# Mutating a nanobody against a bacterial toxin

Target, the toxin component of a bacterial toxin-antitoxin system: MEFEFDSNKSAINKTKHGIDFIEAQKLWTDVNRIEISARTEDEARFLVIAKIADKHWSGVITYRNDKIRIISVRRSRNEEVKIYES

Starting nanobody: QVQLVESGGGLVQAGDSLRLACAASGIELRLYAIGWFRQAPGKEREYIARISFDGGDTYYADSVKGRYTISRDNAKNTAYLQMNSLKPEDTANYYCAASIIFSSKGGEEIYEYWGQGTQVTVSS

The two are predicted to dock like this:
Amino acid sequence: MEFEFDSNKSAINKTKHGIDFIEAQKLWTDVNRIEISARTEDEARFLVIAKIADKHWSGVITYRNDKIRIISVRRSRNEEVKIYES
Amino acid sequence: QVQLVESGGGLVQAGDSLRLACAASGIELRLYAIGWFRQAPGKEREYIARISFDGGDTYYADSVKGRYTISRDNAKNTAYLQMNSLKPEDTANYYCAASIIFSSKGGEEIYEYWGQGTQVTVSS
């Protein structure tokens, strides 16, 4: 499993949401994570809902060149936590 | 019009192998998680395998673990189920299904599209 991301966006994400895209890779260690397909006009994107320790995170990704491209990560919204825990 | 078409079923002997294919049209399969299900006569449908959007994660029911392998080829818009060491108990109608959700917790209810099924019969 290989990841890629924009290093500037990763740093901004850390400042804004308290997690960078290196730390966010831990979402893929959660065997209970949920992935939801969402098509945009430009490209396919996927919402990943998972836990790191006792906190729920929601990441937006795409798949490119056999890699997982991390676009953004934030704390999960209540409805996303409900999806994960249901 | 969305269509999933299973193929590769048939009559085989115990110990044989079969490879099922699930060909999709009307959707881009890379946007869907794929599940395989089977239903023996008089029994409830059994969730036997699933695979994530890029193929990076798989799950198998205990009844088939170690004998079956799920895979996908998104460029060909097709998913596969390799079935080895077949037993008479594996006799069933086999269905592929597609969902925009990949989850360890979801069952049949998360799958939007279903194939018509392909029969696998294993004689002793």

The site centres on the target's strand from Ile34 to Ser37, with strand residues Phe46 and Tyr63 and loop residues including Asn32, Arg33, Arg39 and Ala44. All three binder CDRs reach it. Numbering is sequential along each chain, with no antibody scheme.

Nothing here has been made or assayed; every structure and binding effect is computed. Each round mutates the template, the best binder so far.

## Round 1

I100L and I101F alter CDR3. Ile100 packs against target Ser37 and pairs with its backbone, while Ile101 grazes target Ile34 to Ile36. Calculations indicate that the pair strongly disfavors complex formation. No reliable pose emerges. Losing β-branched residues may unsettle the strand pairing, though neither mutation is isolated.

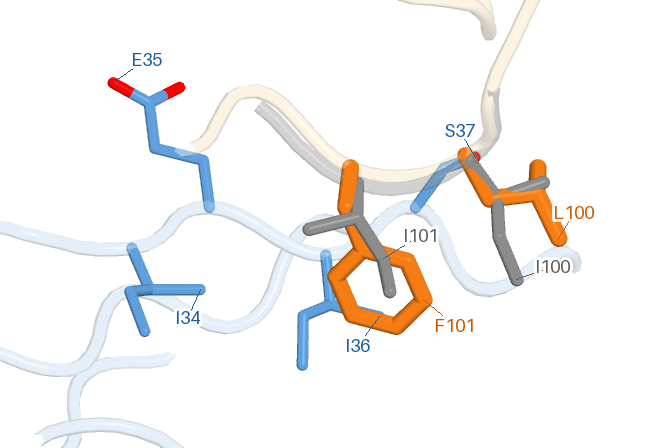
I100L and I101F laid onto the earlier pose beside target Ile34 to Ser37, with old side chains gray, new ones orange and target residues blue. These views use one predicted model apiece and draw its polar contacts as dashes; the text follows the consensus of the predictions, so the two can differ.

## Round 2

D54S in CDR2 joins I100K and S104P in CDR3. Asp54 rests on target Tyr63, Ile100 on target Ser37, and Ser104 hydrogen-bonds to target Asn32. The variant is annotated as affinity-enhancing in the predictions and becomes the template.

Ser54 and Lys100 keep the old contacts and Pro104 packs against Asn32, while binder Lys105 loses its hold on the target. Proline may stiffen the loop, but the credit cannot be divided.

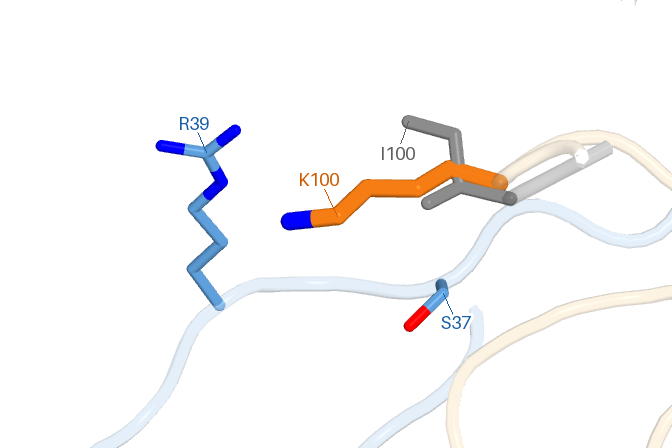
I100K with target Ser37 and Arg39.

## Round 3

F53D and Y59S change CDR2, where Phe53 lies across target Glu35, Ile36, Ser37 and Phe46, and Tyr59 brushes target Val31. The pair is predicted to worsen binding greatly and is dropped.

Asp53 keeps only the Phe46 packing, and Ser59 makes no lasting contact. Trading a broad ring for a negative charge beside Glu35 is a likely cost.

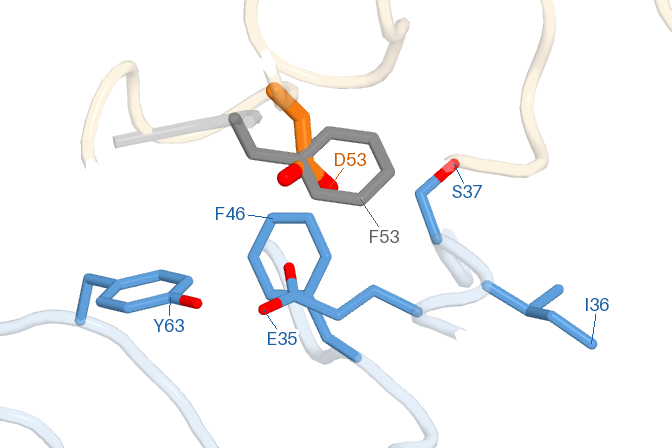
F53D with target Glu35, Ile36, Ser37, Phe46 and Tyr63.

## Round 4

L31K replaces a CDR1 leucine that touches target Ala44 and hydrogen-bonds through its backbone to target Ser37. Compared with the template, it produces looser predicted binding and is discarded.

Lys31 keeps the backbone bond and reaches the backbone of target Thr40, but leaves Ala44. A positive charge may sit poorly near target Arg39.

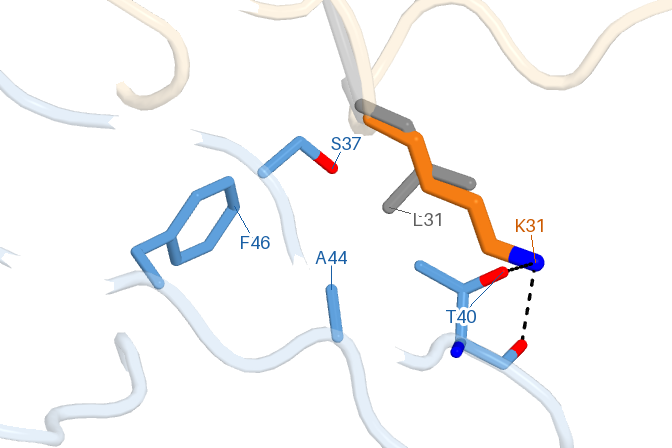
L31K with target Ser37, Thr40, Ala44 and Phe46.

## Round 5

D57E lengthens a CDR2 acid that forms a salt bridge with target Arg33 and lies near target Glu35. Calculations find it about neutral toward complex formation, so the template stays.

Glu57 adds packing on target Met1 but has the same attractive and repulsive neighbours, which probably explains the tie.

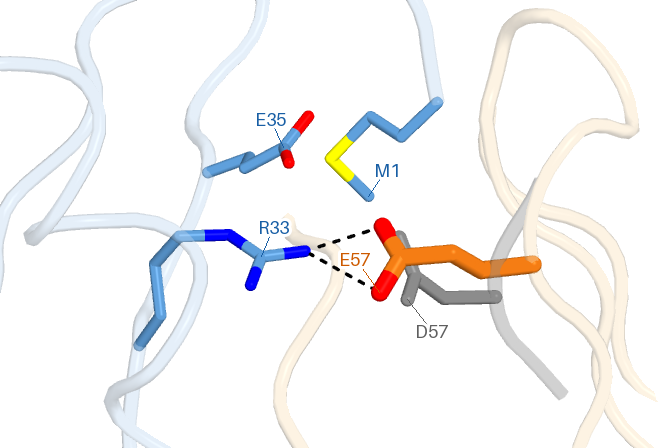
D57E with target Met1, Arg33 and Glu35.

## Round 6

F53Y adds a hydroxyl to the ring covering target Glu35 to Ser37 and Phe46, and I101L reshapes the residue against target Ile36. The variant is annotated as sharply affinity-lowering in the predictions and is set aside.

The pose becomes uncertain, leaving no contacts to interpret. Either conservative change could be responsible.

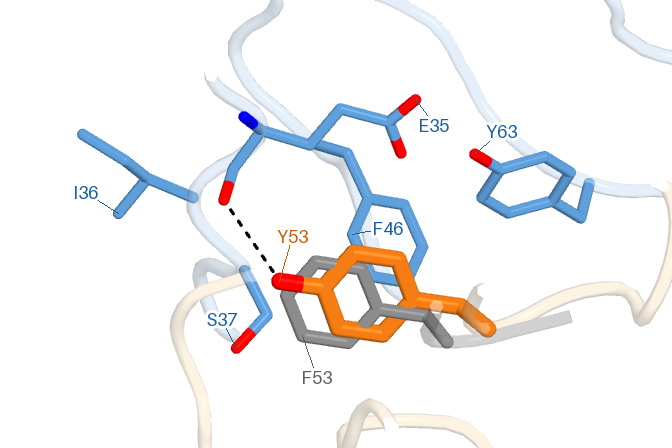
F53Y with target Glu35, Ile36, Ser37, Phe46 and Tyr63.

## Round 7

Consider F53S with F102D. Both phenylalanines lean on target Glu35, and Phe102 in CDR3 also pairs with its backbone. In the model, the combination greatly worsens binding and is not kept.

Ser53 hydrogen-bonds to Glu35 and Asp102 preserves the backbone pairing, but the packing of both rings disappears. Small polar groups apparently cannot replace that buried surface.

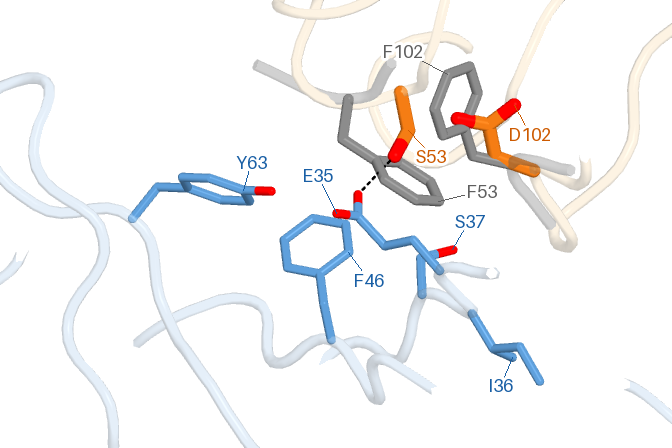
F53S and F102D with target Glu35, Ile36, Ser37, Phe46 and Tyr63.

## Round 8

F53N alone swaps the ring spanning target Glu35 to Ser37 and Phe46 for an amide. Against the template, it produces far looser predicted binding and is dropped.

Asn53 touches only Phe46, and binder Leu31 and Lys100 lose packing on target Ala44 and Ser37, respectively. This single mutation suggests that Phe53 also seats the neighbouring loops.

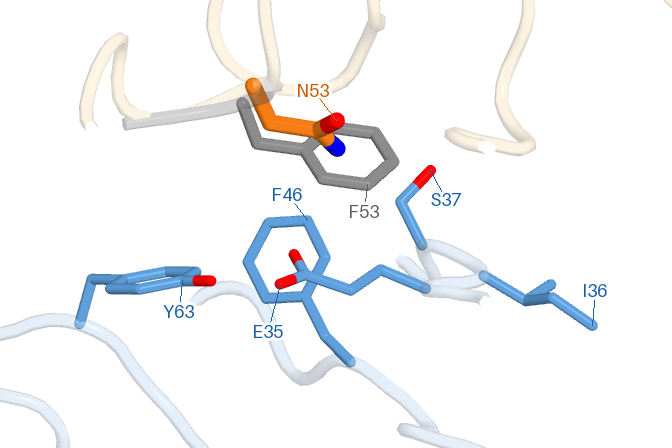
F53N with target Glu35, Ile36, Ser37, Phe46 and Tyr63.

## Round 9

L31F, F53I and F102I exchange hydrophobic residues in all three CDRs. Leu31 contacts target Ser37 and Ala44, Phe53 the strand and Phe46, and Phe102 target Glu35. Calculations indicate that the set strongly disfavors complex formation, so the template stands.

No dependable pose is found. Shape may matter as well as hydrophobicity.

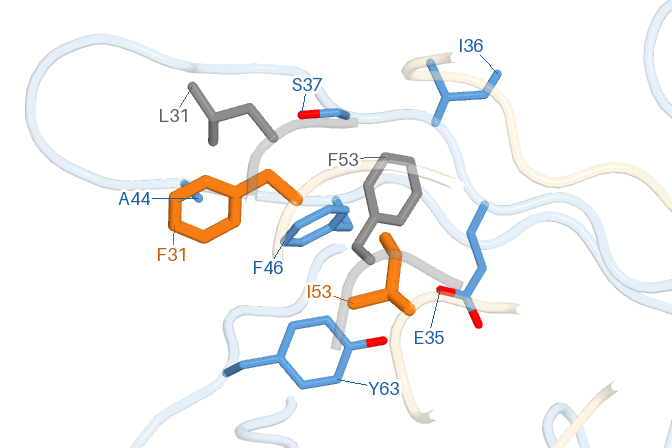
F53I and L31F with target Glu35, Ile36, Ser37, Ala44, Phe46 and Tyr63.

## Round 10

D57T removes the acid between target Arg33 and Glu35. K105R replaces a CDR3 lysine that only skims target Asn32, Tyr84 and Ser86. The variant is annotated as affinity-enhancing in the predictions and becomes the template.

Thr57 hydrogen-bonds to Arg33 without repelling Glu35, and Arg105 bonds to Asn32 and the Tyr84 backbone. Either could supply the gain.

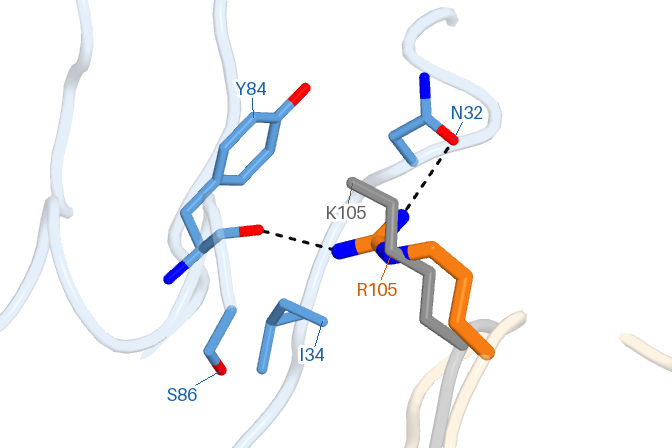
K105R with target Asn32, Ile34, Tyr84 and Ser86.

## Round 11

Consider L31A, T57D and P104S. Leu31 now packs against target Arg39 and Ala44, Thr57 bonds to target Arg33, and Pro104 rests on target Asn32. Together they worsen modelled binding and are discarded.

Ala31 retains only its backbone bond, Asp57 restores both the salt bridge and the Glu35 repulsion, and Ser104 bonds to the backbone of target Val31. Lost packing and renewed repulsion may both contribute.

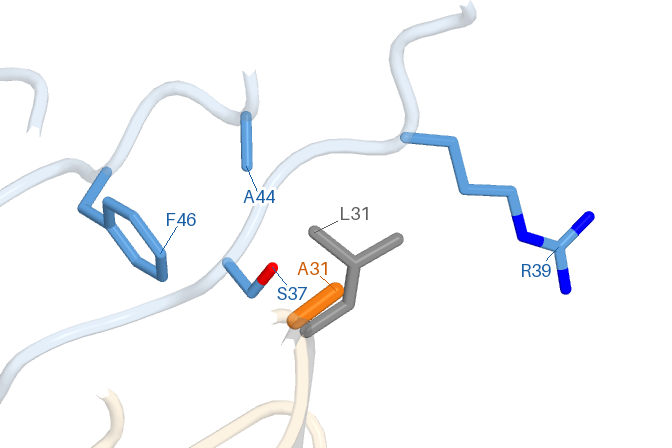
L31A with target Ser37, Arg39, Ala44 and Phe46.

## Round 12

K100S and P104R replace the residues packed against target Ser37 and Asn32. The pair produces roughly equivalent predicted binding, and the template is retained.

Ser100 keeps the backbone pairing without the packing. Arg104 hydrogen-bonds to Asn32, while binder Arg105 loses that bond and binder Tyr59 loses its bond to target Val31. Gains and losses may cancel.

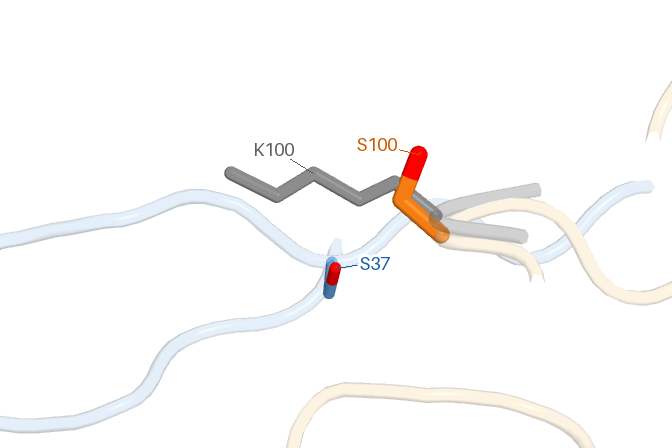
K100S with target Ser37.

## Round 13

T57I and K100L put hydrophobic side chains where Thr57 bonds to target Arg33 and Lys100 lies along target Ser37. Calculations indicate that they strongly disfavor complex formation, and neither is kept.

Ile57 hardly reaches the target, whereas Leu100 preserves the lysine's contacts. The lost Arg33 bond is the visible suspect, though a cost from leucine cannot be excluded.

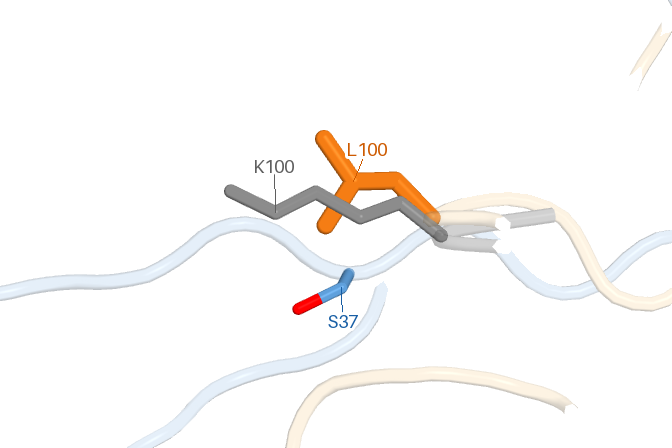
K100L with target Ser37.

## Round 14

K100S alone shortens the side chain lying on target Ser37. It is annotated as affinity-lowering in the predictions, so Lys100 stays.

Ser100 adds hydrogen bonding to Ser37 through its backbone but loses the packing, which apparently matters more. This also suggests that P104R compensated in round 12.

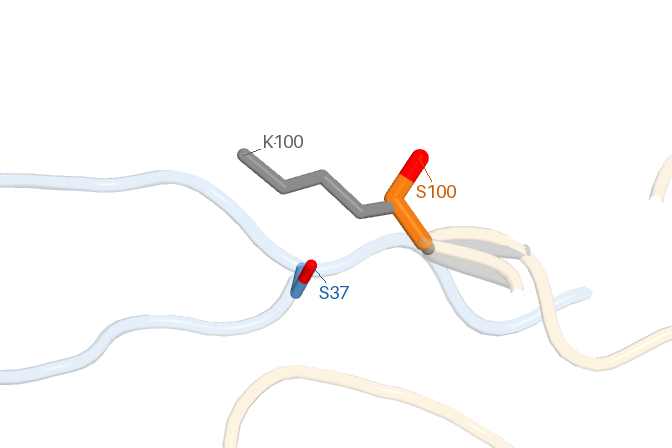
K100S with target Ser37.

## Round 15

Consider S52N, at a CDR2 serine that scarcely reaches target Glu35. It improves modelled binding and enters the template.

Asn52 hydrogen-bonds to target Glu35 and Tyr63. The longer, uncharged amide probably spans a gap that serine cannot.

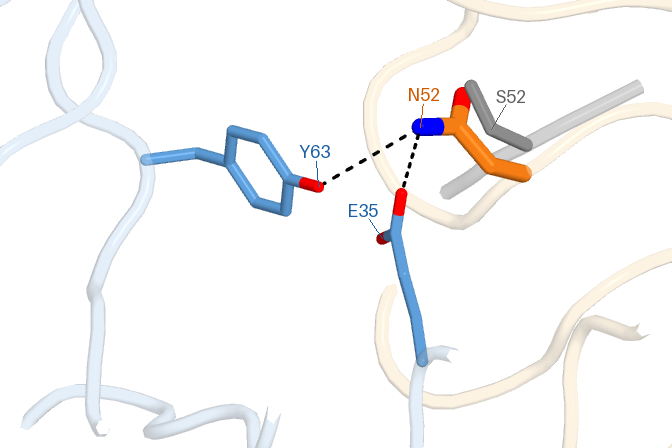
S52N with target Glu35 and Tyr63.

## Round 16

L31F enlarges a residue whose only steady contact in this template is its backbone bond to target Ser37. It produces about equivalent predicted binding, and Leu31 remains.

Phe31 keeps that bond and packs against target Arg39 and Ala44. The contacts do not explain why this brings no gain.

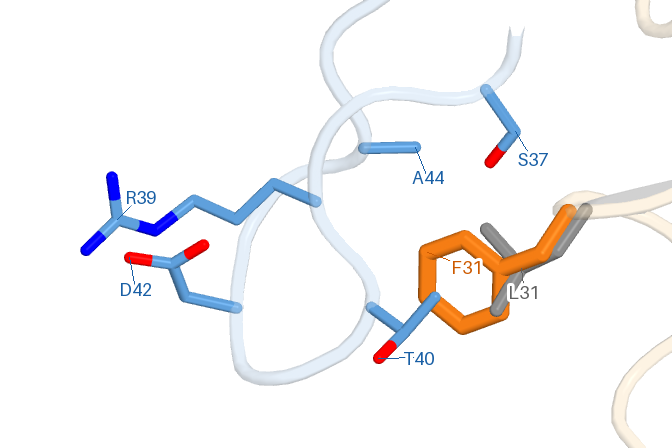
L31F with target Ser37, Arg39, Thr40, Asp42 and Ala44.

## Round 17

F53S, S54E and S103R come together. Phe53 covers target Glu35, Ser37 and Phe46, Ser54 touches target Tyr63, and Ser103 in CDR3 grazes target Ile34. Calculations indicate that the set disfavors complex formation, and it is dropped.

Ser53 keeps only Phe46, and Glu54 approaches the like-charged target Asp66. Arg103 packs on Ile34 and hydrogen-bonds to target Ile83, Tyr84 and Ser86, perhaps making this loss milder than with earlier Phe53 replacements.

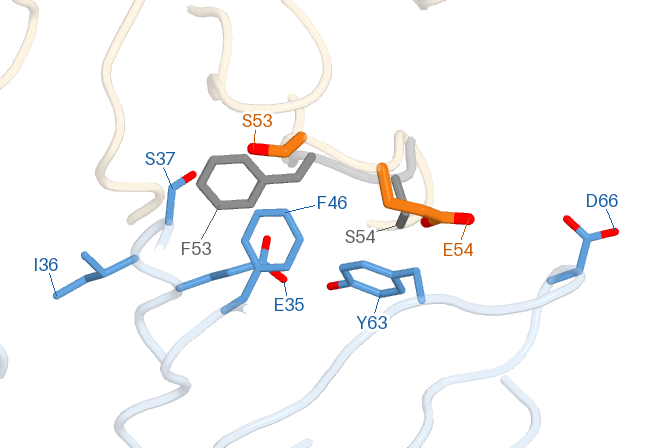
F53S and S54E with target Glu35, Ile36, Ser37, Phe46, Tyr63 and Asp66.

## Round 18

L31E and A33V in CDR1 accompany N52S. Leu31 bonds to target Ser37, Ala33 has no stable target contact, and Asn52 bonds to target Glu35 and Tyr63. The variant is annotated as sharply affinity-lowering in the predictions and is discarded.

Glu31 gains a salt bridge to target Arg39, but Val33 and Ser52 make no steady contact. Binder Thr57 and Tyr59 also lose their hydrogen bonds, suggesting that CDR2 loosens as a whole.

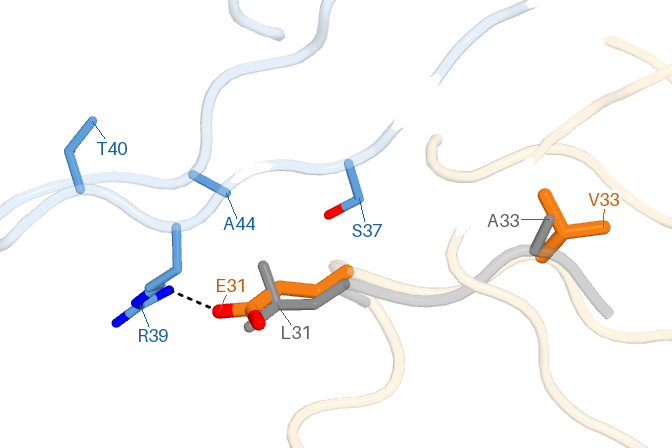
L31E and A33V with target Ser37, Arg39, Thr40 and Ala44.

## The best design and what the target favors

The best design is the round 15 template, carrying S52N, D54S, D57T, I100K, S104P and K105R: QVQLVESGGGLVQAGDSLRLACAASGIELRLYAIGWFRQAPGKEREYIARINFSGGTTYYADSVKGRYTISRDNAKNTAYLQMNSLKPEDTANYYCAASKIFSPRGGEEIYEYWGQGTQVTVSS

Its modelled interface is confident, and its predicted binding is far better than the starting nanobody's.

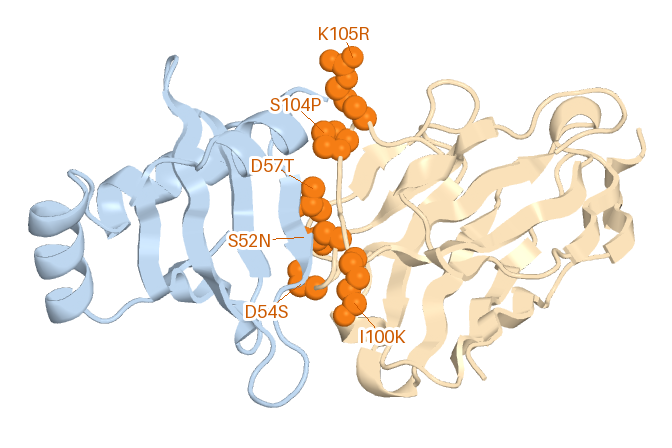
The final complex, target pale blue and binder pale orange, with side chains that differ from the start as orange spheres.

The predictions favor a binder that pairs its CDR3 backbone with the target's strand, position 100 to Ser37 and 102 to Glu35. Lysine at binder position 100 adds packing that serine lacks. Phe102 is best kept, although it is never changed alone. Binder Phe53, across target Glu35, Ser37 and Phe46, is the clearest anchor: every variant replacing it fares worse.

Around that ring, the predictions favor uncharged polar binder residues: Asn52 for target Glu35 and Tyr63, Ser54 against Tyr63, and Thr57 for target Arg33. Binder position 31 bonds to target Ser37 through its backbone and accepts leucine or phenylalanine. Binder Pro104 packs on target Asn32. Ser54, Thr57, Pro104 and Arg105 all arrive in combinations, so their individual value is uncertain, and Arg105 has no steady contact in the final model.

The predictions argue against lysine at binder position 31 and, less firmly, against replacing Ile101 or placing acids near target Glu35 and Asp66. Above all, they disfavor giving up the packing of Phe53, even for new hydrogen bonds.